Researcher: The target is a stress-response A/B barrel domain-containing protein from Eubacteriales.

Target sequence: MIRHILFWKYTDAVKAQHQEAEALKFLQNSVATMRGRIDGLLCIEIGLNLAGGDYDLIFYAELRDEQALQCFQQHPLHAAHRERCKDLVTARLCGDVRVGTN

Starting nanobody, numbered sequentially along the chain: QVQLQESGGGLVQAGGSLKLSCTASGLTSGTYYLGWFRQIARKKREFVASIFLITSKTNYLDSVKGRFIISRDDAKNTLYLQMNSLKPEDTAVYYCAAAEGPDDSTRPEDYDYWGQGTQVTVSS

Predicted starting complex, target first:
Amino acid sequence: MIRHILFWKYTDAVKAQHQEAEALKFLQNSVATMRGRIDGLLCIEIGLNLAGGDYDLIFYAELRDEQALQCFQQHPLHAAHRERCKDLVTARLCGDVRVGTN
Amino acid sequence: QVQLQESGGGLVQAGGSLKLSCTASGLTSGTYYLGWFRQIARKKREFVASIFLITSKTNYLDSVKGRFIISRDDAKNTLYLQMNSLKPEDTAVYYCAAAEGPDDSTRPEDYDYWGQGTQVTVSS
């Protein structure tokens, strides 16, 4: 199983408009368009970084294996989600970790 | 209930200007896009312009860029379309639309609520 973890900041546009709460809700709705609709995607969430610090948001997904991760990253639903996010979040930091059996 | 009503249509000579208004009621926090579409005769509704409510980012049909300006009055929940340098091919029924959900802002099928339309006629 692969844990796919991203950290994000809100864009200056979102902050200048004071739309952080609305942007989070929009991002959660966008994540919901993928939940249960991509083979090998076991769970997917986005939420506030409760630890604070330099990043505002954490994206978390679990993929069955590396093949499922590759399919997820290339999936049309994921491409649509990425396009929706491009004006809302920035400063992408990504980590992938293998857990459990191979 | 989301309700949209257009106004400001009419007859104008080529090269002229017209400002359309759309008053919106019942918009929810789940409304992410407001847009303008137009329909000529029996053709499909054509995307004209949209505004993303979270960032105020705008999008335009290429043939209207630089001539049309979409804007919004947040306090009045009113969407505007300023149409300048009008051409006879801009003659159409113009529709205001609202989208709930994160889908693409340029397709009519992604918009959930529609006004009744206002006629714009550009004479040569």
């Amino acid at each position: 199983m692969i844990r796919h973890i991203l950290f994000w900041k809100y864009t200056d546009a979102v902050k200048a408009q004071h739309q952080e709460a609305e942007a989070l809700k929009f991002l959660q709705n966008s994540v919901a368009t993928m939940r249960g609709r991509i083979d090998g995607l076991l769970c997917i969430e986005i939420g506030l970084n409760l630890a604070g610090g330099d990043y505002d948001l954490i994206f978390y997904a679990e993929l069955r294996d590396e093949q499922a991760l590759q399919c997820f990253q290339q999936h049309p639903l994921h491409a649509a989600h990425r396009e929706r996010c491009k004006d809302l979040v920035t400063a992408r930091l990504c980590g992938d970790v293998r857990v459990g059996t191979n | 209930q989301v309700q949209l009503q257009e106004s400001g249509g009419g007859l104008v000579q080529a090269g002229g200007s017209l400002k359309l208004s759309c008053t919106a009621s019942g918009l929810t926090s789940g409304t992410y896009y407001l847009g303008w579409f137009r329909q000529i005769a029996r053709k499909k509704r054509e995307f004209v312009a949209s505004i993303f409510l979270i960032t105020s980012k705008t999008n335009y049909l290429d043939s209207v860029k630089g001539r049309f300006i979409i804007s919004r009055d947040d306090a009045k929940n009113t969407l505007y379309l300023q149409m300048n340098s009008l051409k006879p091919e801009d003659t159409a029924v113009y529709y205001c639309a609202a989208a709930e959900g994160p889908d693409d802002s340029t397709r009519p099928e992604d918009y959930d609520y529609w006004g009744q339309g206002t006629q714009v006629t550009v004479s040569s």

Modeller: All structures and binding effects here are model predictions, not experimental findings.

Researcher: Take the binder's Asp103 to Glu, in CDR3. The aspartate only grazes the target's Arg84. Does this replacement damage binding?

Modeller: It doesn't; predicted binding is stable. Glutamate keeps the negative charge and also just brushes Arg84, so the extra length seems to add little. Elsewhere, the binder's Ser29 loses its hydrogen bond to the target's Lys25. The starting design remains the current lead.

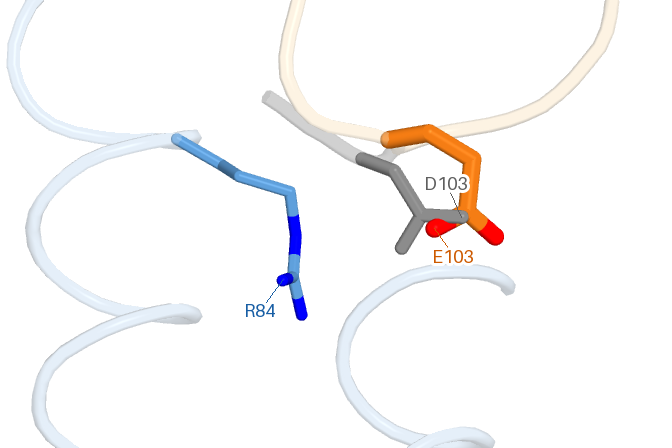
Asp103 to Glu beside the target's Arg84, with the old side chain in gray, the new one in orange and target residues in blue. These views use one predicted model apiece and draw its polar contacts as dashes; a bond that most other predictions lack is treated as absent in the text.

Researcher: In CDR2, the binder's Ile54 rests against the target's Glu22, Ala23, Phe26 and Leu88. Is the Ile54 to Tyr mutant going to bind worse?

Modeller: Yes, it is predicted to bind worse, and it has no reliable modelled position on the target. A large ring with a hydroxyl may not fit where the compact isoleucine sits, so isoleucine stays.

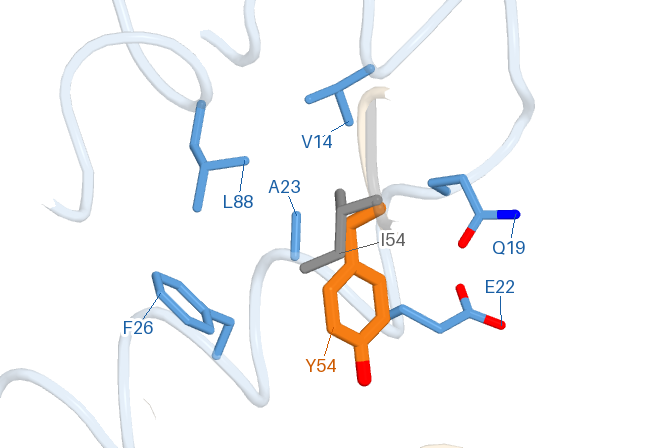
Ile54 to Tyr, with the target's Val14, Gln19, Glu22, Ala23, Phe26 and Leu88.

Researcher: The binder's Pro102, in CDR3, touches the target's Phe26, Ser30 and Arg84, and has a backbone hydrogen bond to that arginine. With Pro102 to Val, does it hold on as well as before?

Modeller: Yes, and far better, according to the prediction. Valine keeps those contacts, including the hydrogen bond, and also reaches the target's Asn29. Its branched side chain probably covers this helical surface more fully, and removing the proline ring may let the loop settle. This mutant becomes the current lead.

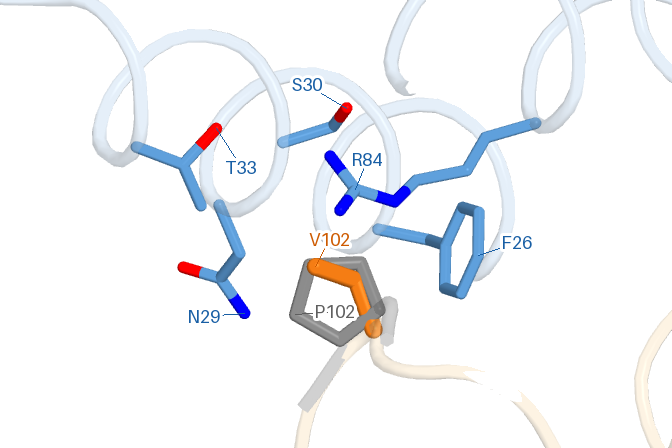
Pro102 to Val, with the target's Phe26, Asn29, Ser30, Thr33 and Arg84.

Researcher: How does Phe52 to Val affect the thermodynamic favourability of binding? This CDR2 ring lies against the target's Phe26 and Leu88.

Modeller: The computed favourability drops sharply, and the binder's placement becomes uncertain. Valine is still hydrophobic, but probably lacks the reach and flat face to cover both target side chains. Phe52 is kept.

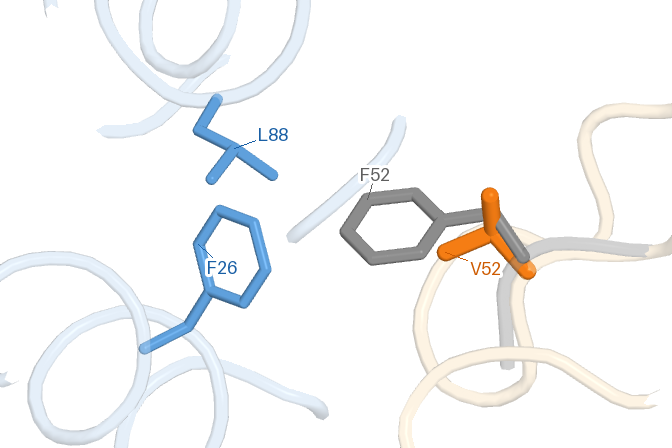
Phe52 to Val, laid onto the earlier design's pose, with the target's Phe26 and Leu88.

Researcher: In CDR1, the binder's Tyr32 touches the target's Phe26 and hydrogen bonds to its Asn29. Assess whether Tyr32 to Lys damages binding.

Modeller: It does; predicted binding suffers badly, with no trustworthy arrangement of the complex. The likely cost is losing an aromatic partner for Phe26, and a positive charge near the target's Lys25 could add to it. The current lead stands.

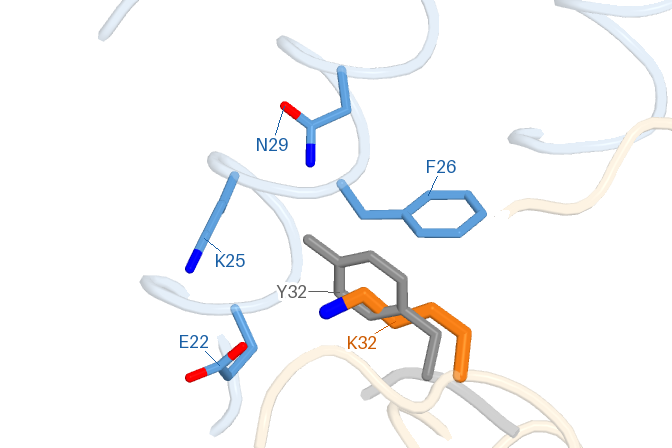
Tyr32 to Lys, with the target's Glu22, Lys25, Phe26 and Asn29.

Researcher: Tyr32 to Phe removes the hydroxyl from that same side chain, which meets the target's Phe26 and Asn29. Will this mutant bind worse?

Modeller: No, it is expected to bind better. The hydrogen bond to Asn29 goes, but the ring now lies against the target's Lys25 as well as Phe26. That suggests the ring matters more than the hydroxyl. The gain comes even though the binder's Thr55 and Lys57 lose close packing with the target's Ala13 and Asp87, respectively. The current lead now carries Phe32 and Val102.

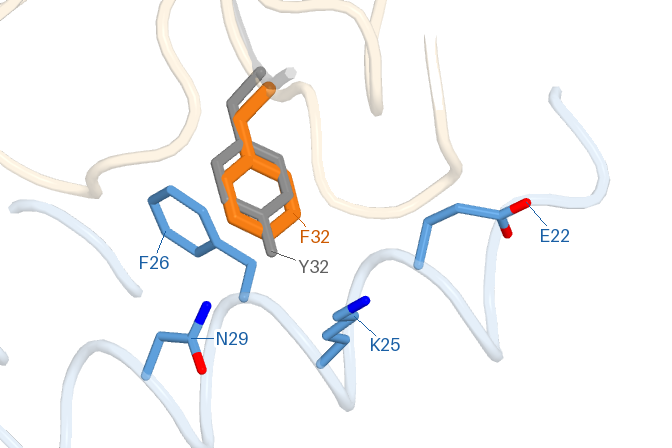
Tyr32 to Phe, with the target's Glu22, Lys25, Phe26 and Asn29.

Researcher: In the current lead, the binder's Asp103 forms a salt bridge with the target's Arg84. Does the Asp103 to Lys mutant hold on as well?

Modeller: No, its predicted hold is much weaker. Lysine finds no lasting contact with the target. Reversing the charge removes the salt bridge and probably brings repulsion from Arg84, which fits the earlier tolerance of glutamate. Asp103 stays.

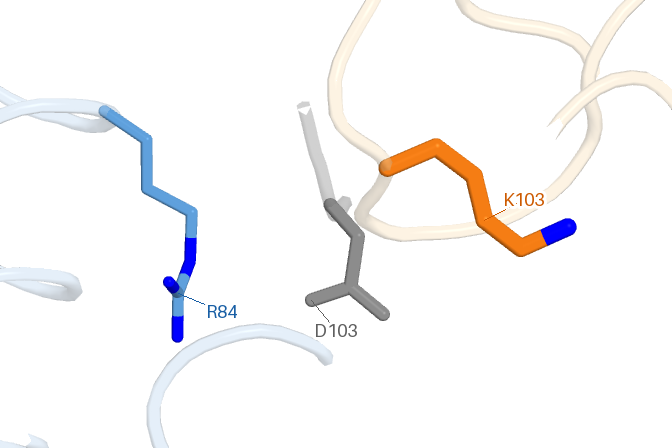
Asp103 to Lys, with the target's Arg84.

Researcher: The binder's Phe32 leans on the target's Lys25 and Phe26. What does Phe32 to Ser do to the favourability of binding?

Modeller: It goes down steeply in the prediction. Serine still touches Phe26 but not Lys25. Such a small polar group presumably leaves exposed much of the surface that the ring covers, so Phe32 is retained.

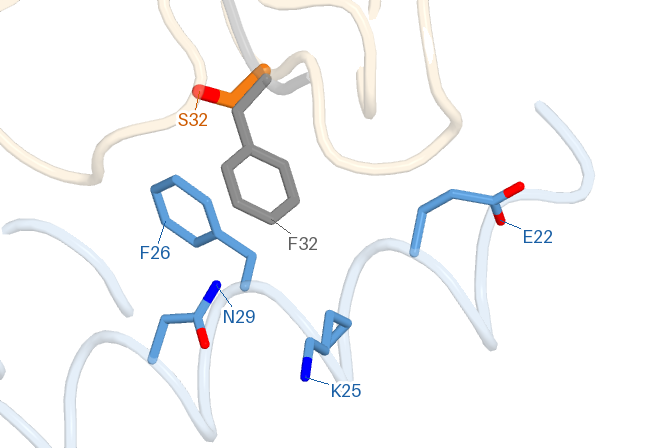
Phe32 to Ser, with the target's Glu22, Lys25, Phe26 and Asn29.

Researcher: Consider Phe52 to Leu, where the binder's ring contacts the target's Phe26 and Leu88. Does that damage binding?

Modeller: It does; modelled binding suffers heavily. Leucine keeps Phe26 but loses Leu88, and the binder shifts. Its Phe32 comes away from the target's Lys25 and Phe26, while its Thr31 meets Lys25 and its Asp103 presses against the target's Arg84. The binder's Lys57 also leaves the like-charged Lys86 of the target, but these changes evidently don't compensate. Together with the valine result, this suggests that the ring at 52 helps seat the whole binder. It stays.

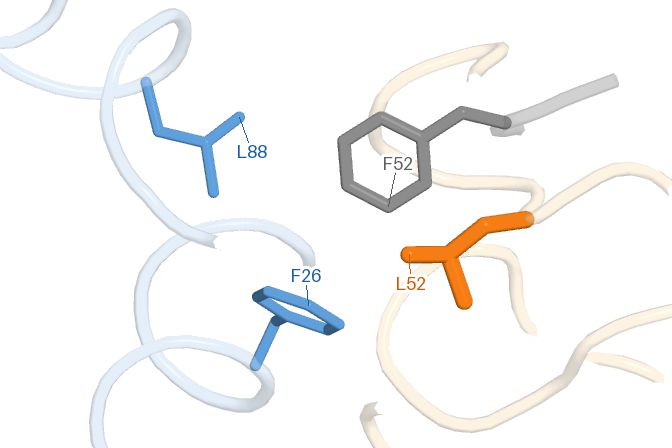
Phe52 to Leu, with the target's Phe26 and Leu88.

Researcher: What about Ile54 to Tyr now that Phe32 and Val102 are present? The isoleucine still touches the target's Glu22, Ala23, Phe26 and Leu88. Is binding going to be worse?

Modeller: Yes, it is predicted to be far worse than for the current lead, again without a dependable binding position. The replacements in the other loops don't appear to make room for tyrosine, and Ile54 is kept.

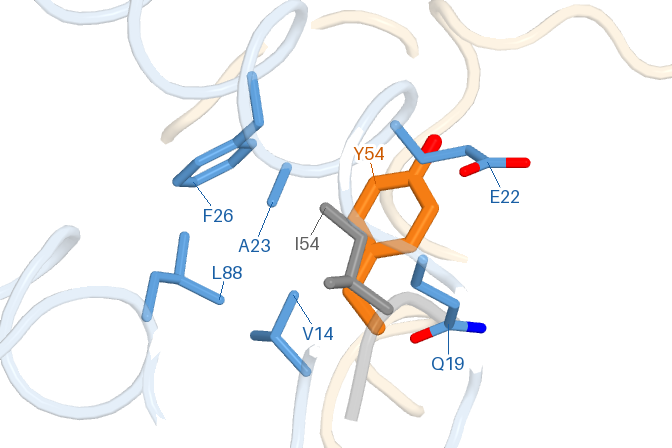
Ile54 to Tyr, shown with the target's Val14, Gln19, Glu22, Ala23, Phe26 and Leu88.

Researcher: The binder's Leu34, in CDR1, has no persistent contact with the target. Does the Leu34 to Met mutant hold on as well as before?

Modeller: Yes, about as well in the prediction. Methionine also stays clear of the target, and exchanging similar hydrophobic residues away from the interface probably disturbs little. With no clear gain, the current lead keeps Leu34.

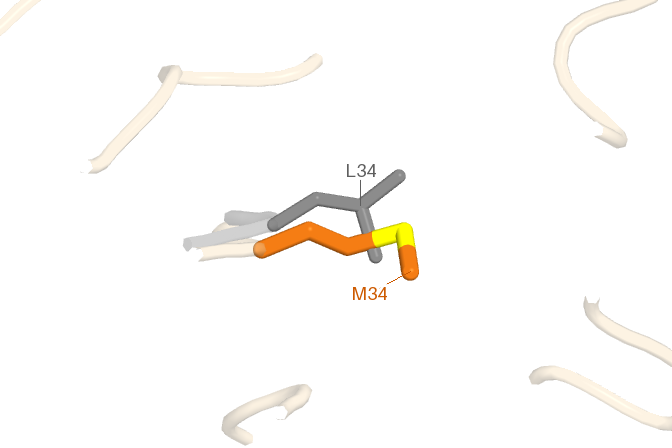
Leu34 to Met, with no target residue close enough to be drawn.

Researcher: Ile54 to Leu moves a branch in the binder side chain that meets the target's Glu22, Ala23, Phe26 and Leu88. How is the favourability of binding affected?

Modeller: The computed favourability falls a long way. Leucine touches all the same residues and the target's Gln19 too, so the contacts don't explain the drop. Isoleucine's branch next to the backbone may suit the site or the loop's shape better. The current lead is unchanged.

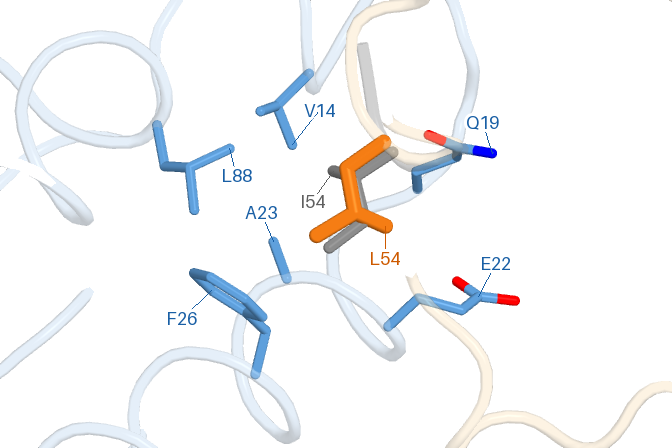
Ile54 to Leu, with the target's Val14, Gln19, Glu22, Ala23, Phe26 and Leu88.

Researcher: Assess whether Ile54 to Thr damages binding, at that same patch around the target's Ala23, Phe26 and Leu88.

Modeller: It does; predicted binding suffers greatly, and the model cannot place the binder with confidence. Threonine branches next to the backbone too, but is shorter and polar. Branching alone therefore seems insufficient without the hydrophobic bulk, and isoleucine stays.

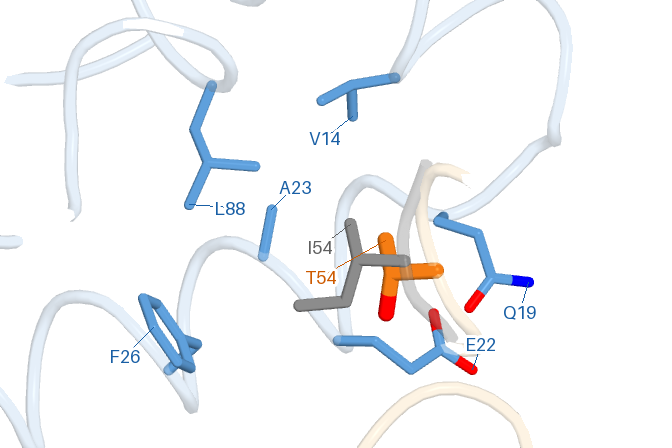
Ile54 to Thr, laid onto the earlier design's pose, with the target's Val14, Gln19, Glu22, Ala23, Phe26 and Leu88.

Researcher: Ile54 to Met offers those target residues a longer, flexible side chain. Is this mutant going to bind worse?

Modeller: Yes, much worse by prediction, with no well-defined binding arrangement. Methionine is hydrophobic but unbranched. Taken together, the mutants here suggest that the site needs isoleucine's size, shape and nonpolar character at once. The current lead keeps it.

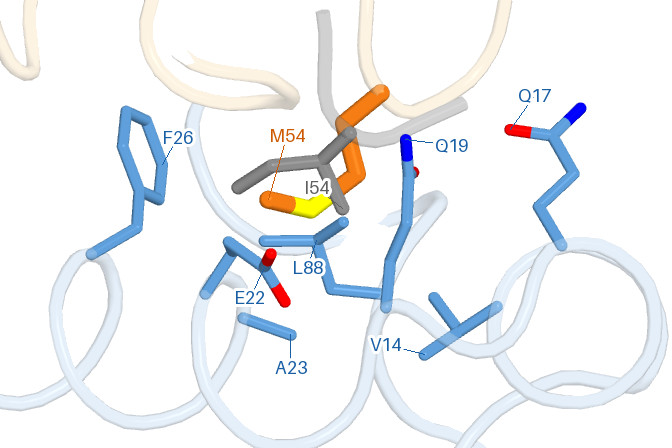
Ile54 to Met, with the target's Val14, Gln17, Gln19, Glu22, Ala23, Phe26 and Leu88.

Researcher: Next door in CDR2, the binder's Thr55 only skims the target's Ala13, Val14, Gln17, Asp87 and Leu88. Does the Thr55 to Leu mutant hold on as well?

Modeller: Yes, and it is predicted to hold on better. Leucine settles against Ala13, Val14, Gln17 and Asp87, and both it and the binder's Leu53 gain backbone hydrogen bonds to the target's Gln19. In exchange, the binder's Phe52 loses the target's Leu88, and Ile54 loses the target's Ala23. The larger nonpolar side chain probably fills space that threonine leaves open. Leu55 joins Phe32 and Val102 in the current lead.

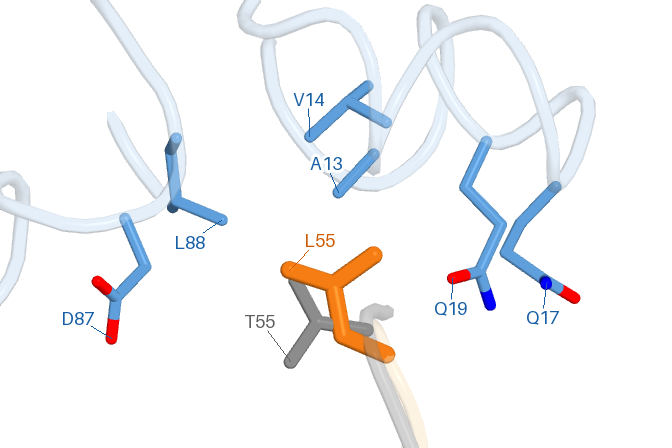
Thr55 to Leu, with the target's Ala13, Val14, Gln17, Gln19, Asp87 and Leu88.

Researcher: How does Phe32 to Arg affect the favourability of binding? The binder's ring still sits against the target's Lys25 and Phe26.

Modeller: Predicted favourability goes down sharply, and the binding position is unresolved. As with lysine, a flexible, positive side chain is probably a poor substitute for a ring beside Lys25, even with the target's acidic Glu22 nearby. Phe32 remains.

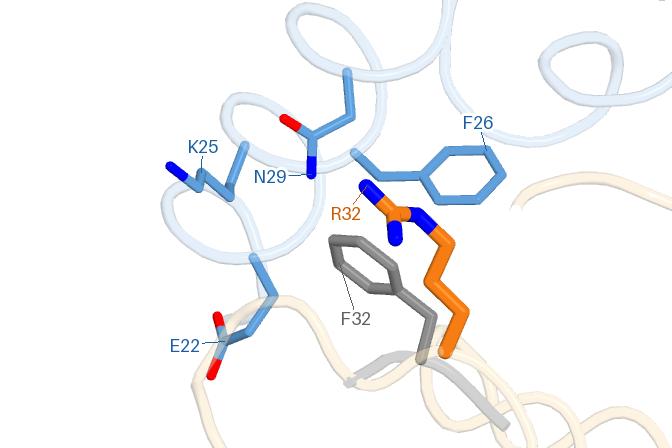
Phe32 to Arg, with the target's Glu22, Lys25, Phe26 and Asn29.

Researcher: The binder's Leu55 touches the target's Ala13, Val14, Gln17 and Asp87, with a backbone hydrogen bond to Gln19. Does Leu55 to Asp damage binding?

Modeller: It does; expected binding suffers severely, and no convincing placement emerges. Aspartate likely gives up the nonpolar contact with Ala13 and Val14 while putting a negative charge near Asp87. Leu55 is retained.

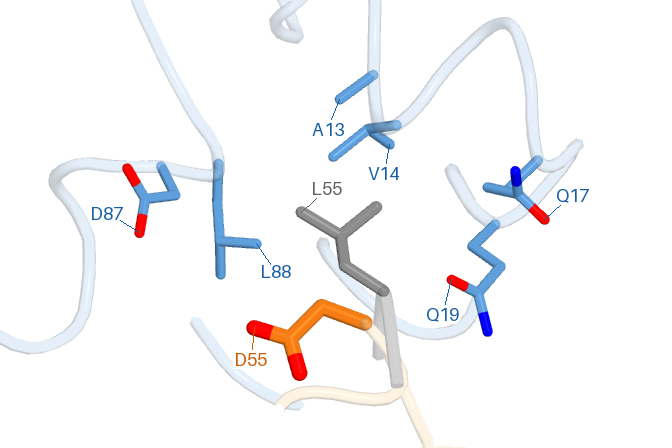
Leu55 to Asp, laid onto the earlier design's pose, with the target's Ala13, Val14, Gln17, Gln19, Asp87 and Leu88.

Researcher: Phe32 to Leu puts an aliphatic side chain where the binder's ring meets the target's Lys25 and Phe26. Will it bind worse?

Modeller: Yes, the prediction is far worse. Like serine, leucine touches Phe26 but misses Lys25. Hydrophobicity alone appears insufficient, since only the aromatic residues fare well here. The current lead stands.

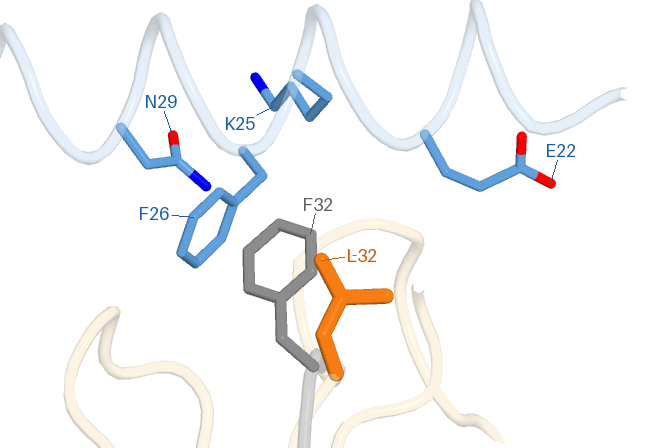
Phe32 to Leu, with the target's Glu22, Lys25, Phe26 and Asn29.

Researcher: Which design is best overall?

Modeller: The one combining Pro102 to Val, Tyr32 to Phe and Thr55 to Leu. It is predicted to bind far better than the starting nanobody, and its interface is modelled with confidence.

Final sequence: QVQLQESGGGLVQAGGSLKLSCTASGLTSGTFYLGWFRQIARKKREFVASIFLILSKTNYLDSVKGRFIISRDDAKNTLYLQMNSLKPEDTAVYYCAAAEGVDDSTRPEDYDYWGQGTQVTVSS

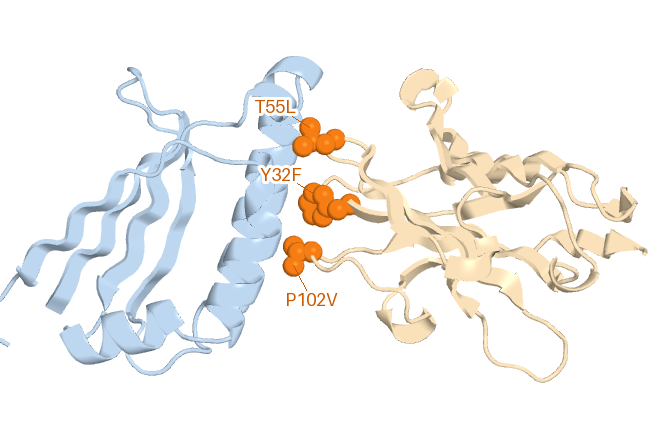
The whole final complex, with the target in pale blue, the binder in pale orange and the side chains that differ from the start as orange spheres.

Researcher: What does this target want from a binder?

Modeller: The predictions favor close nonpolar cover of its helical face, centred on the target's Phe26, which all three binder loops touch. That means phenylalanine at binder positions 32 and 52, isoleucine at 54, and valine rather than proline at 102. They also favor leucine at 55, against the target's Ala13 and Val14, with the loop's backbone hydrogen bonding to the target's Gln19. At the edges, an acidic binder residue at 103 suits the target's Arg84. The binder's Lys57 pairs with the target's Asp87, though no mutant tests its contribution.

The predictions argue against giving up either aromatic ring, against positive charge at 32 or 103, and against negative charge at 55. At 54 they disfavor every alternative tried, even leucine, so matching the shape appears to matter as much as matching the chemistry.